# Mutating a minibinder against ribosomal protein uL10

Our target is the bacterial large ribosomal subunit protein uL10.

Target sequence: MKKEQKVESIRDIKEMLDSSEAIYFTDFTGLTVEEVNELRSEFYKSGLKYKVLKNTLTVRALKETDKYSSHFEKLDEMLNGPTGVVFAKENPVAPAKILKKFFDKIERPKLKIAIVENEAYDSKQLNTLASLPTKEEVIASILGSLDSPVSGIVGSINAVMRDLSSVIEEAAKKRAA

Starting minibinder: QPHSSYPLSAKQVAAWNMLLDQKEANPRARRLYDRVMAALDDDAAMDRVYREAMRLYDEFYPQ

In silico complex, binder last:
Amino acid sequence: MKKEQKVESIRDIKEMLDSSEAIYFTDFTGLTVEEVNELRSEFYKSGLKYKVLKNTLTVRALKETDKYSSHFEKLDEMLNGPTGVVFAKENPVAPAKILKKFFDKIERPKLKIAIVENEAYDSKQLNTLASLPTKEEVIASILGSLDSPVSGIVGSINAVMRDLSSVIEEAAKKRAA
Amino acid sequence: QPHSSYPLSAKQVAAWNMLLDQKEANPRARRLYDRVMAALDDDAAMDRVYREAMRLYDEFYPQ
Repeated sequence: MKKEQKVESIRDIKEMLDSSEAIYFTDFTGLTVEEVNELRSEFYKSGLKYKVLKNTLTVRALKETDKYSSHFEKLDEMLNGPTGVVFAKENPVAPAKILKKFFDKIERPKLKIAIVENEAYDSKQLNTLASLPTKEEVIASILGSLDSPVSGIVGSINAVMRDLSSVIEEAAKKRAA
Repeated sequence: QPHSSYPLSAKQVAAWNMLLDQKEANPRARRLYDRVMAALDDDAAMDRVYREAMRLYDEFYPQ
């Protein structure tokens, strides 16, 4: 009975690990109910999953996950004491931004280690992670430069887009109106 | 907002997080969630509710 529940829990953790581009391990000790609620709300708004898991189950799931195997010894060492895990499927730096926001205000939760795009980051590197652009911000920056007539390379891209799209016609209508 | 200066231990945070995950699907989790929210100003009631919540947590995540 208890063994079957352990197997199910390990499978669930493994699925979250396999689907994540980043995982963040934190110490959530000392948070109040309101602080936990706010933190979860921020994670939810960013499409993140936050779980406070038993370290033994997390270690078992990590052993079954090839994605993080190069970091296993470091993760096993850091999975000592109370640990919460943030799983990021599509926004690998969003957890860092949220964790920094909270840490600057209340000094909790504390980052233990993060694995972001197969690189390990410790608590000293949280500010650096939090300063990185999200995928949405990168995409917005690229789209903005496509709208700017600058170098010949950018100008050529804009010319192709004008040849292919009705966007030029819509923009001309707005200006004529 | 109700006073909630009650700092949670690691296991209490784990139990609270489990309640938040399960309150829509599990009636026991929903009842415990409601009791935590009703007990925010009463440390003794919080202690009782979290003992039950941690027991439910151990049922979801056995050692």

Every structure and every effect on binding that I describe comes from computation, and none from experiment.

## Glu59→Arg

We begin with Glu59→Arg, and the mutant is about as good a predicted binder as the starting design. This reverses a charge in the binder's third helix. Neither version settles into a reliable position on the target, so we cannot assign a partner to either side chain. The start remains our working design, the best we have so far.

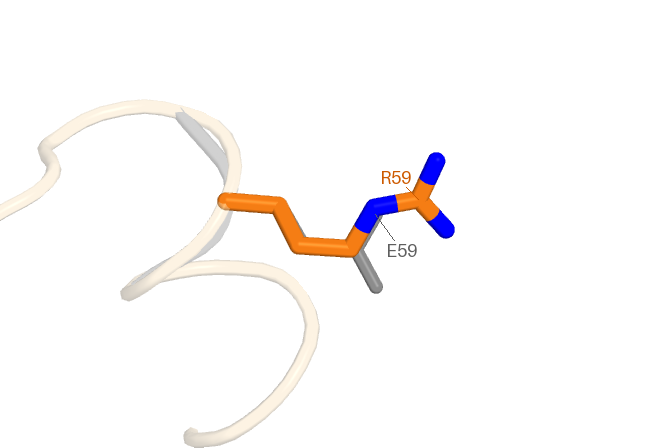
Glu59→Arg, with the old binder overlaid on the new pose and no target residue near enough to draw; in the close-ups, old side chains are gray, new ones orange and target residues blue. The close-ups each come from a single predicted structure, whose polar contacts are dashed; some don't hold up in repeat predictions, and the text doesn't count them.

## Val13→Gln

Val13→Gln gives a poorer predicted binder, and we leave it behind. In the binder's first helix, a compact hydrophobic side chain becomes longer and polar. The placement on the target is uncertain before and after, so contacts cannot explain the decline.

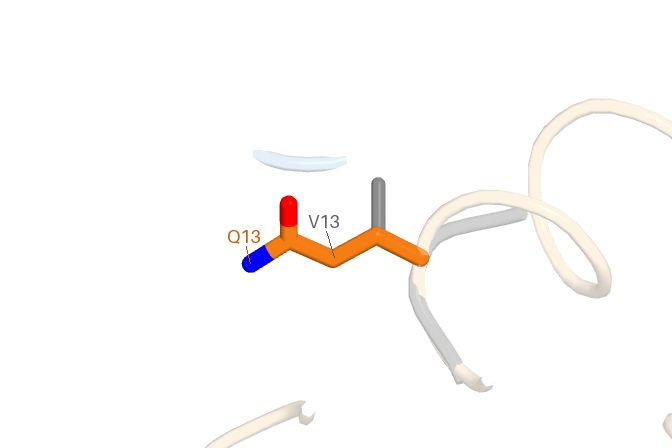
Val13→Gln, with the old binder overlaid on the new pose and no target residue within drawing range.

## Pro2→Lys + Tyr57→Gln

With Pro2→Lys + Tyr57→Gln, we get a poorer predicted binder than the working design. The binder's opening loop trades a rigid proline for a flexible, charged residue, and its third helix loses an aromatic ring. There is no dependable complex to inspect and no way to separate the mutations, so we keep neither.

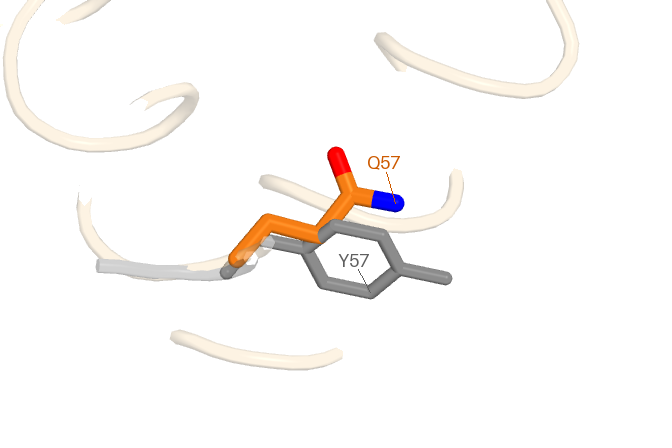
Tyr57→Gln, with the old binder superimposed on the new pose and no target residue close enough to appear.

## Tyr61→Phe

Now take Tyr61→Phe, which is neither a better nor a poorer predicted binder. It removes only a hydroxyl from a ring in the binder's tail. How the two proteins meet is still unresolved, and the tyrosine stays.

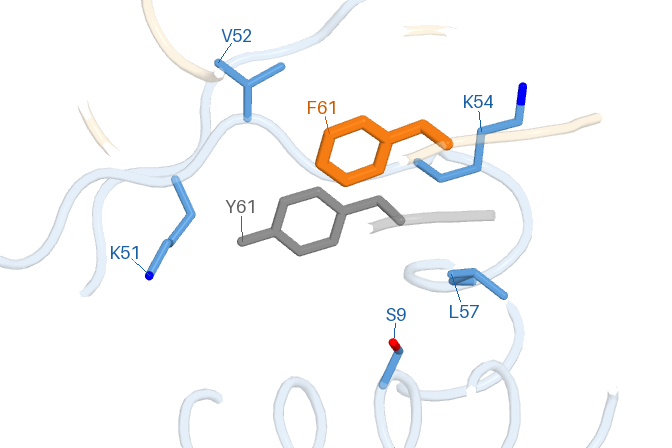
Tyr61→Phe, shown with target residues Ser9, Lys51, Val52, Lys54 and Leu57.

## Leu8→Phe + Asn17→Tyr

The Leu8→Phe + Asn17→Tyr mutant is a poorer predicted binder. It places aromatic rings in the binder's opening loop and first helix. Rings can bury a lot of surface when they find a matching site, but no well-defined complex emerges here, and we drop both.

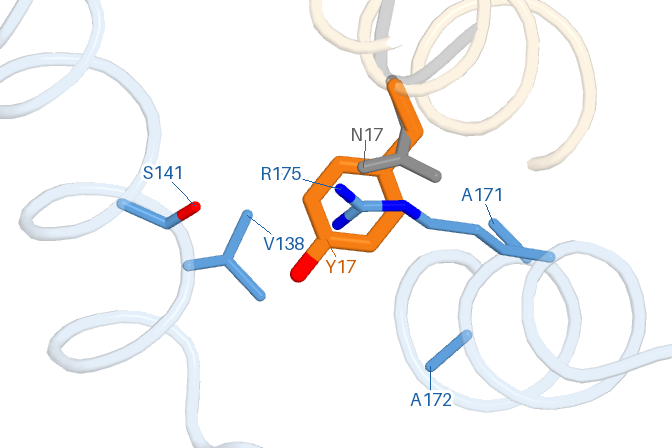
Asn17→Tyr, with the old binder overlaid on the new pose, near target Val138, Ser141, Ala171, Ala172 and Arg175.

## Tyr50→Lys

Tyr50→Lys makes for a poorer predicted binder, so we set it aside. A positive charge replaces a ring in the binder's third helix. That might disturb the packing between the binder's own helices, but with no trustworthy view of the interface, this is only a guess.

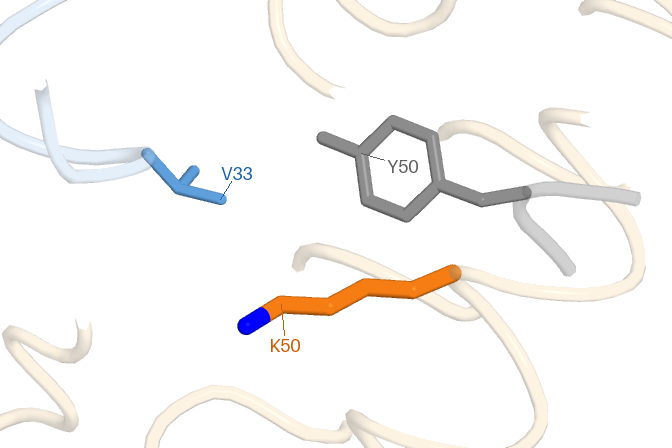
Tyr50→Lys, shown with target Val33.

## Ser5→Met + Leu20→Lys

Combine Ser5→Met + Leu20→Lys, and the result is a poorer predicted binder. The binder's opening loop gains a hydrophobic side chain, while its first helix exchanges one for a positive charge. The docking remains ambiguous and offers no explanation. The working design is unchanged.

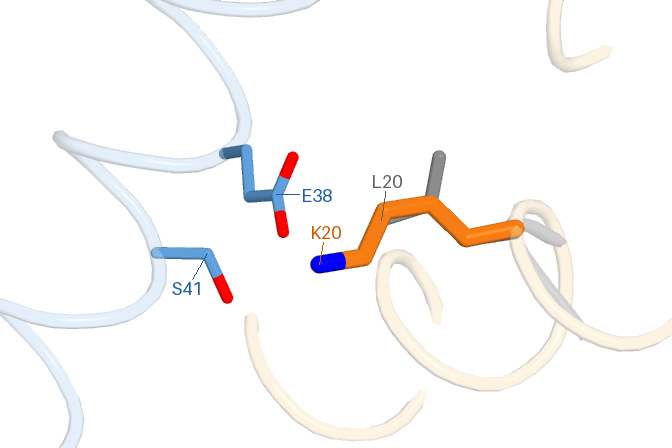
Leu20→Lys, with the old binder superimposed on the new pose, beside target Glu38 and Ser41.

## Leu8→Gly + Val13→Tyr

Next comes Leu8→Gly + Val13→Tyr, a poorer predicted binder than the working design. Glycine strips a side chain from the binder's loop and frees its backbone, while tyrosine adds bulk to the first helix. Either could matter, but we have no firm contacts to judge by, and both are discarded.

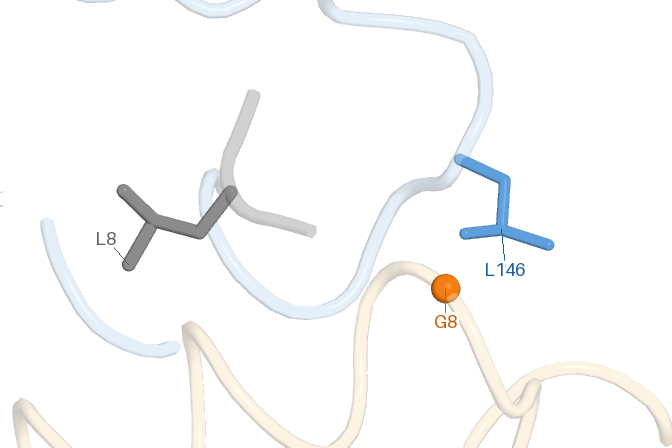
Leu8→Gly, with the old binder overlaid on the new pose, near target Leu146.

## Ala10→Leu + Tyr57→Gln

Ala10→Leu + Tyr57→Gln yields a poorer predicted binder, which we do not keep. A small residue in the binder's first helix grows, and the third helix loses its ring at 57. The binding mode is still undetermined. Both mutants carrying Gln57 have declined, but each has another mutation, so we cannot single it out.

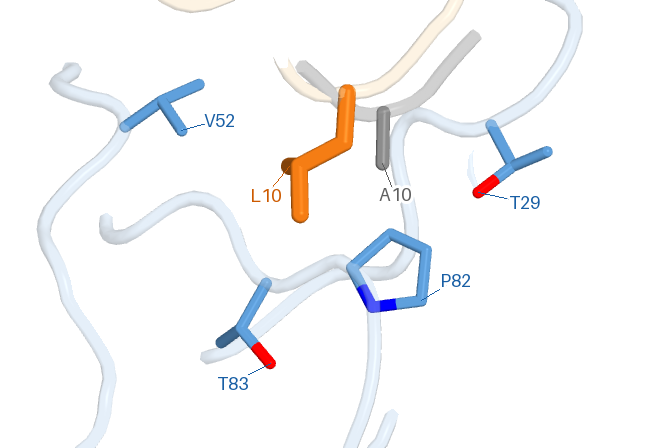
Ala10→Leu, shown with target Thr29, Val52, Pro82 and Thr83.

## Trp16→Tyr + Asn17→Met

With Trp16→Tyr + Asn17→Met, the mutant is a far better predicted binder, and it becomes the working design. Where the old residues had no definable partners, we now have an interface we can read.

Look at these neighbors in the binder's first helix. Tyr16 lies against Val33, Val36 and Asn37 of a target helix, and makes a hydrogen bond to Asn37. Met17 nestles among the target's Phe28, Arg40, Tyr50, Lys51 and Val52, reaching from that helix across to a strand.

Why might this suit the site? Tyrosine offers a ring for the valines and a polar tip, in less space than tryptophan. Methionine, unlike the short, polar asparagine, can bend to fit an uneven hydrophobic surface, which can include the carbon portions of arginine and lysine. The mutations arrive together, though, so they share the credit.

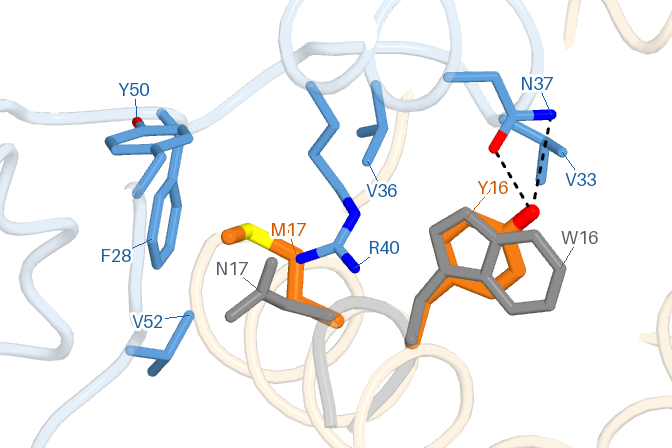
Trp16→Tyr + Asn17→Met, shown with target Phe28, Val33, Val36, Asn37, Arg40, Tyr50 and Val52.

## Ala10→Met + Phe60→Ile

Against this new working design, Ala10→Met + Phe60→Ile is a far poorer predicted binder. The binder's Ala10 had rested on target Pro82, while Phe60, in the third helix, had no consistent partner on the target. In the mutant, the defined binding mode is gone. Methionine may be too large beside Pro82, or the branched isoleucine may unsettle its helix. We keep neither.

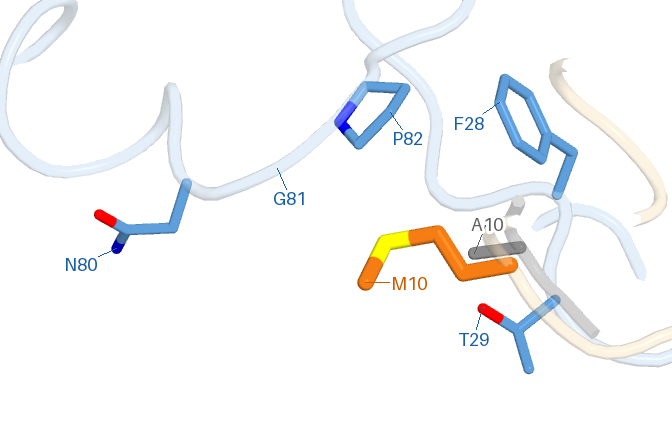
Ala10→Met, shown with target Phe28, Thr29, Asn80, Gly81 and Pro82.

## His3→Asn + Val13→Met

His3→Asn + Val13→Met produces a far poorer predicted binder, and we reject it. His3, in the binder's opening loop, made no lasting contact with the target, whereas Val13 sat against target Phe28. After the change, the binder has no reliable placement. I suspect valine's compact shape suits that spot, which would fit the declines with glutamine and tyrosine there, but this mutant does not isolate position 13.

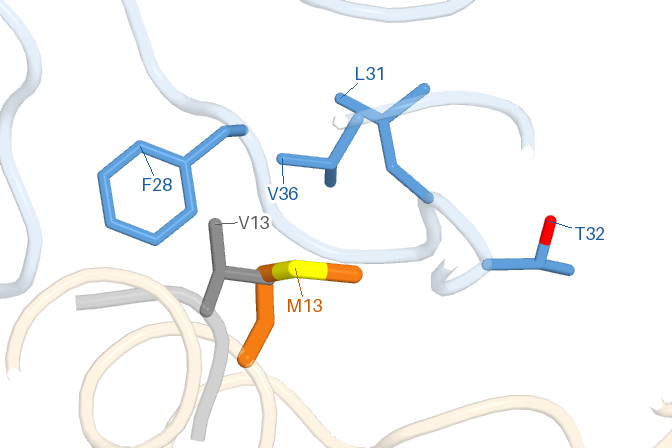
Val13→Met, shown with target Phe28, Leu31, Thr32 and Val36.

## Pro7→Thr + Ala14→Ile

When we make Pro7→Thr + Ala14→Ile, we get a far poorer predicted binder. The binder's Pro7 had leaned on Gly30 in a target loop, and Ala14 on the target's Phe28 and Val52. Now the complex is no longer well defined. Losing proline could loosen the binder's loop, and isoleucine could hold the first helix away from the target. Either would do harm, and both original residues stay.

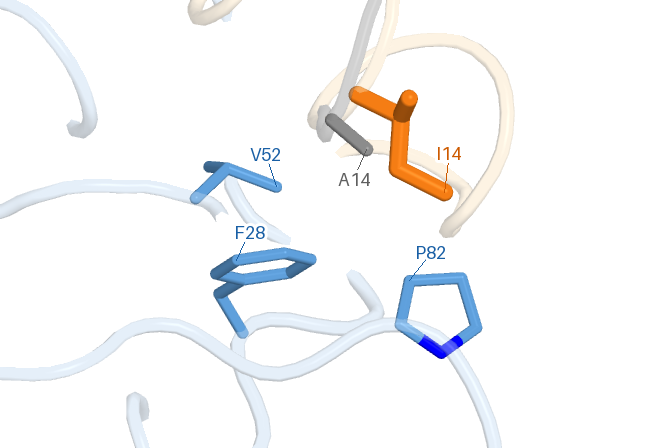
Ala14→Ile, with the mutant overlaid on the earlier design's pose, beside target Phe28, Val52 and Pro82.

## Phe60→Leu

Phe60→Leu is a better predicted binder, and we carry it forward. The phenylalanine had no regular contact with the target, but the leucine touches Gln5 and Val7, near the target's N-terminus. A smaller hydrophobic side chain that suits a helix may fit more easily here. This time the gain belongs to a single mutation. The similarly sized isoleucine came with Ala10→Met, so its result gives us no clean comparison.

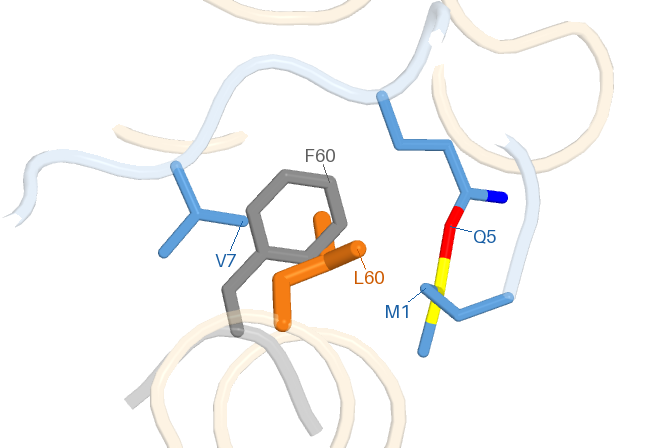
Phe60→Leu, shown with target Met1, Gln5 and Val7.

## Leu20→Glu + Tyr50→Leu

Adding Leu20→Glu + Tyr50→Leu gives us a better predicted binder, which takes over as the working design. In the binder's first helix, Leu20 simply lay against target Arg40. Glu20 forms a salt bridge with it, answering a positive charge with a negative one.

In the third helix, the binder's Tyr50 only grazed target Val33, and Leu50 makes no persistent contact with the target. Yet the binder's Leu8, Val36 and Met46 now close in on Val33. Perhaps removing the ring lets them approach, while leucine preserves a hydrophobic character that the earlier lysine lacked. We cannot tell how much each mutation contributes.

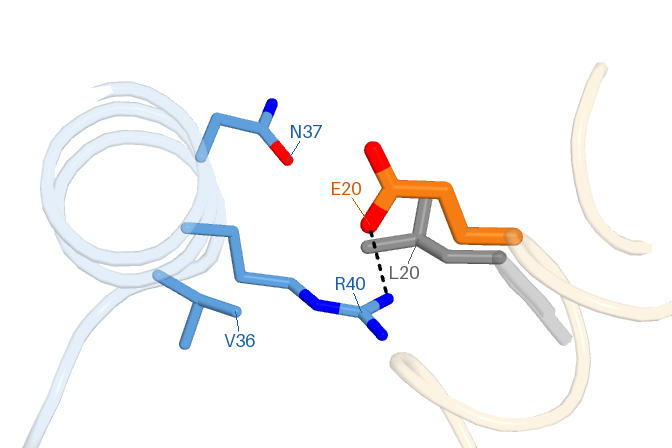
Leu20→Glu, shown with target Val36, Asn37 and Arg40.

## Ser5→Thr

Ser5→Thr leaves us with an essentially equivalent predicted binder. In the binder's opening loop, serine brushed the target's Thr32 and Glu34, and threonine brushes only Thr32. An extra methyl group seems to matter little at this fringe of the interface, so we keep serine.

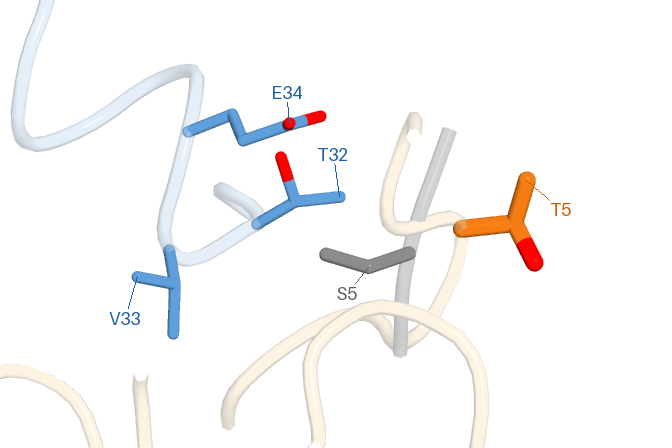
Ser5→Thr, shown with target Thr32, Val33 and Glu34.

## The resulting design

The best design overall carries Trp16→Tyr + Asn17→Met + Phe60→Leu + Leu20→Glu + Tyr50→Leu. It is a far better predicted binder than the start, and its interface is modelled with confidence.

Final minibinder: QPHSSYPLSAKQVAAYMMLEDQKEANPRARRLYDRVMAALDDDAAMDRVLREAMRLYDELYPQ

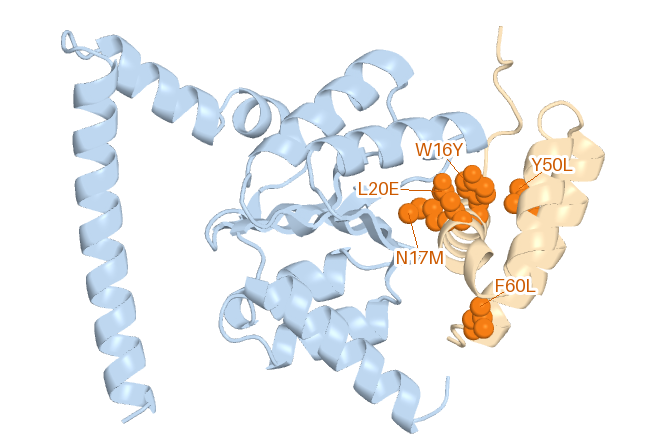
The whole final complex, with the target pale blue, the binder pale orange and the side chains that differ from the start as orange spheres.

## What the predictions favor against uL10

So what should you take away? The predictions favor a helix laid across the target's hydrophobic surface at Phe28, Val36, Val52 and Pro82. On the binder, that means small, nonpolar residues at Ala10, Val13 and Ala14, followed by a flexible hydrophobe, Met17, reaching toward the target's strand. Beside it, Tyr16 supplies a ring for the target's Val33 and Val36 and a hydrogen bond to Asn37. Target Arg40 calls for acidic partners, here the binder's Glu20 and Asp21.

Around that helix, the binder's Pro7 rests on target Gly30, and Leu8 makes backbone hydrogen bonds with target Gly30 and Leu31. The binder's hydrophobic Leu8, Val36, Leu40 and Met46 surround target Val33. In the binder's tail, Tyr61 and Pro62 meet target Met1, and the Pro62 backbone hydrogen-bonds to target Lys54. Leucine is favored over phenylalanine at binder position 60, although its contacts with target Gln5 and Val7 do not persist in the final model.

The predictions advise against larger side chains at binder positions 10, 13 and 14, losing Pro7 or Leu8, and lysine at 20 or 50. Most of those warnings come from paired mutations, and some from mutants with no defined interface, so treat them as provisional.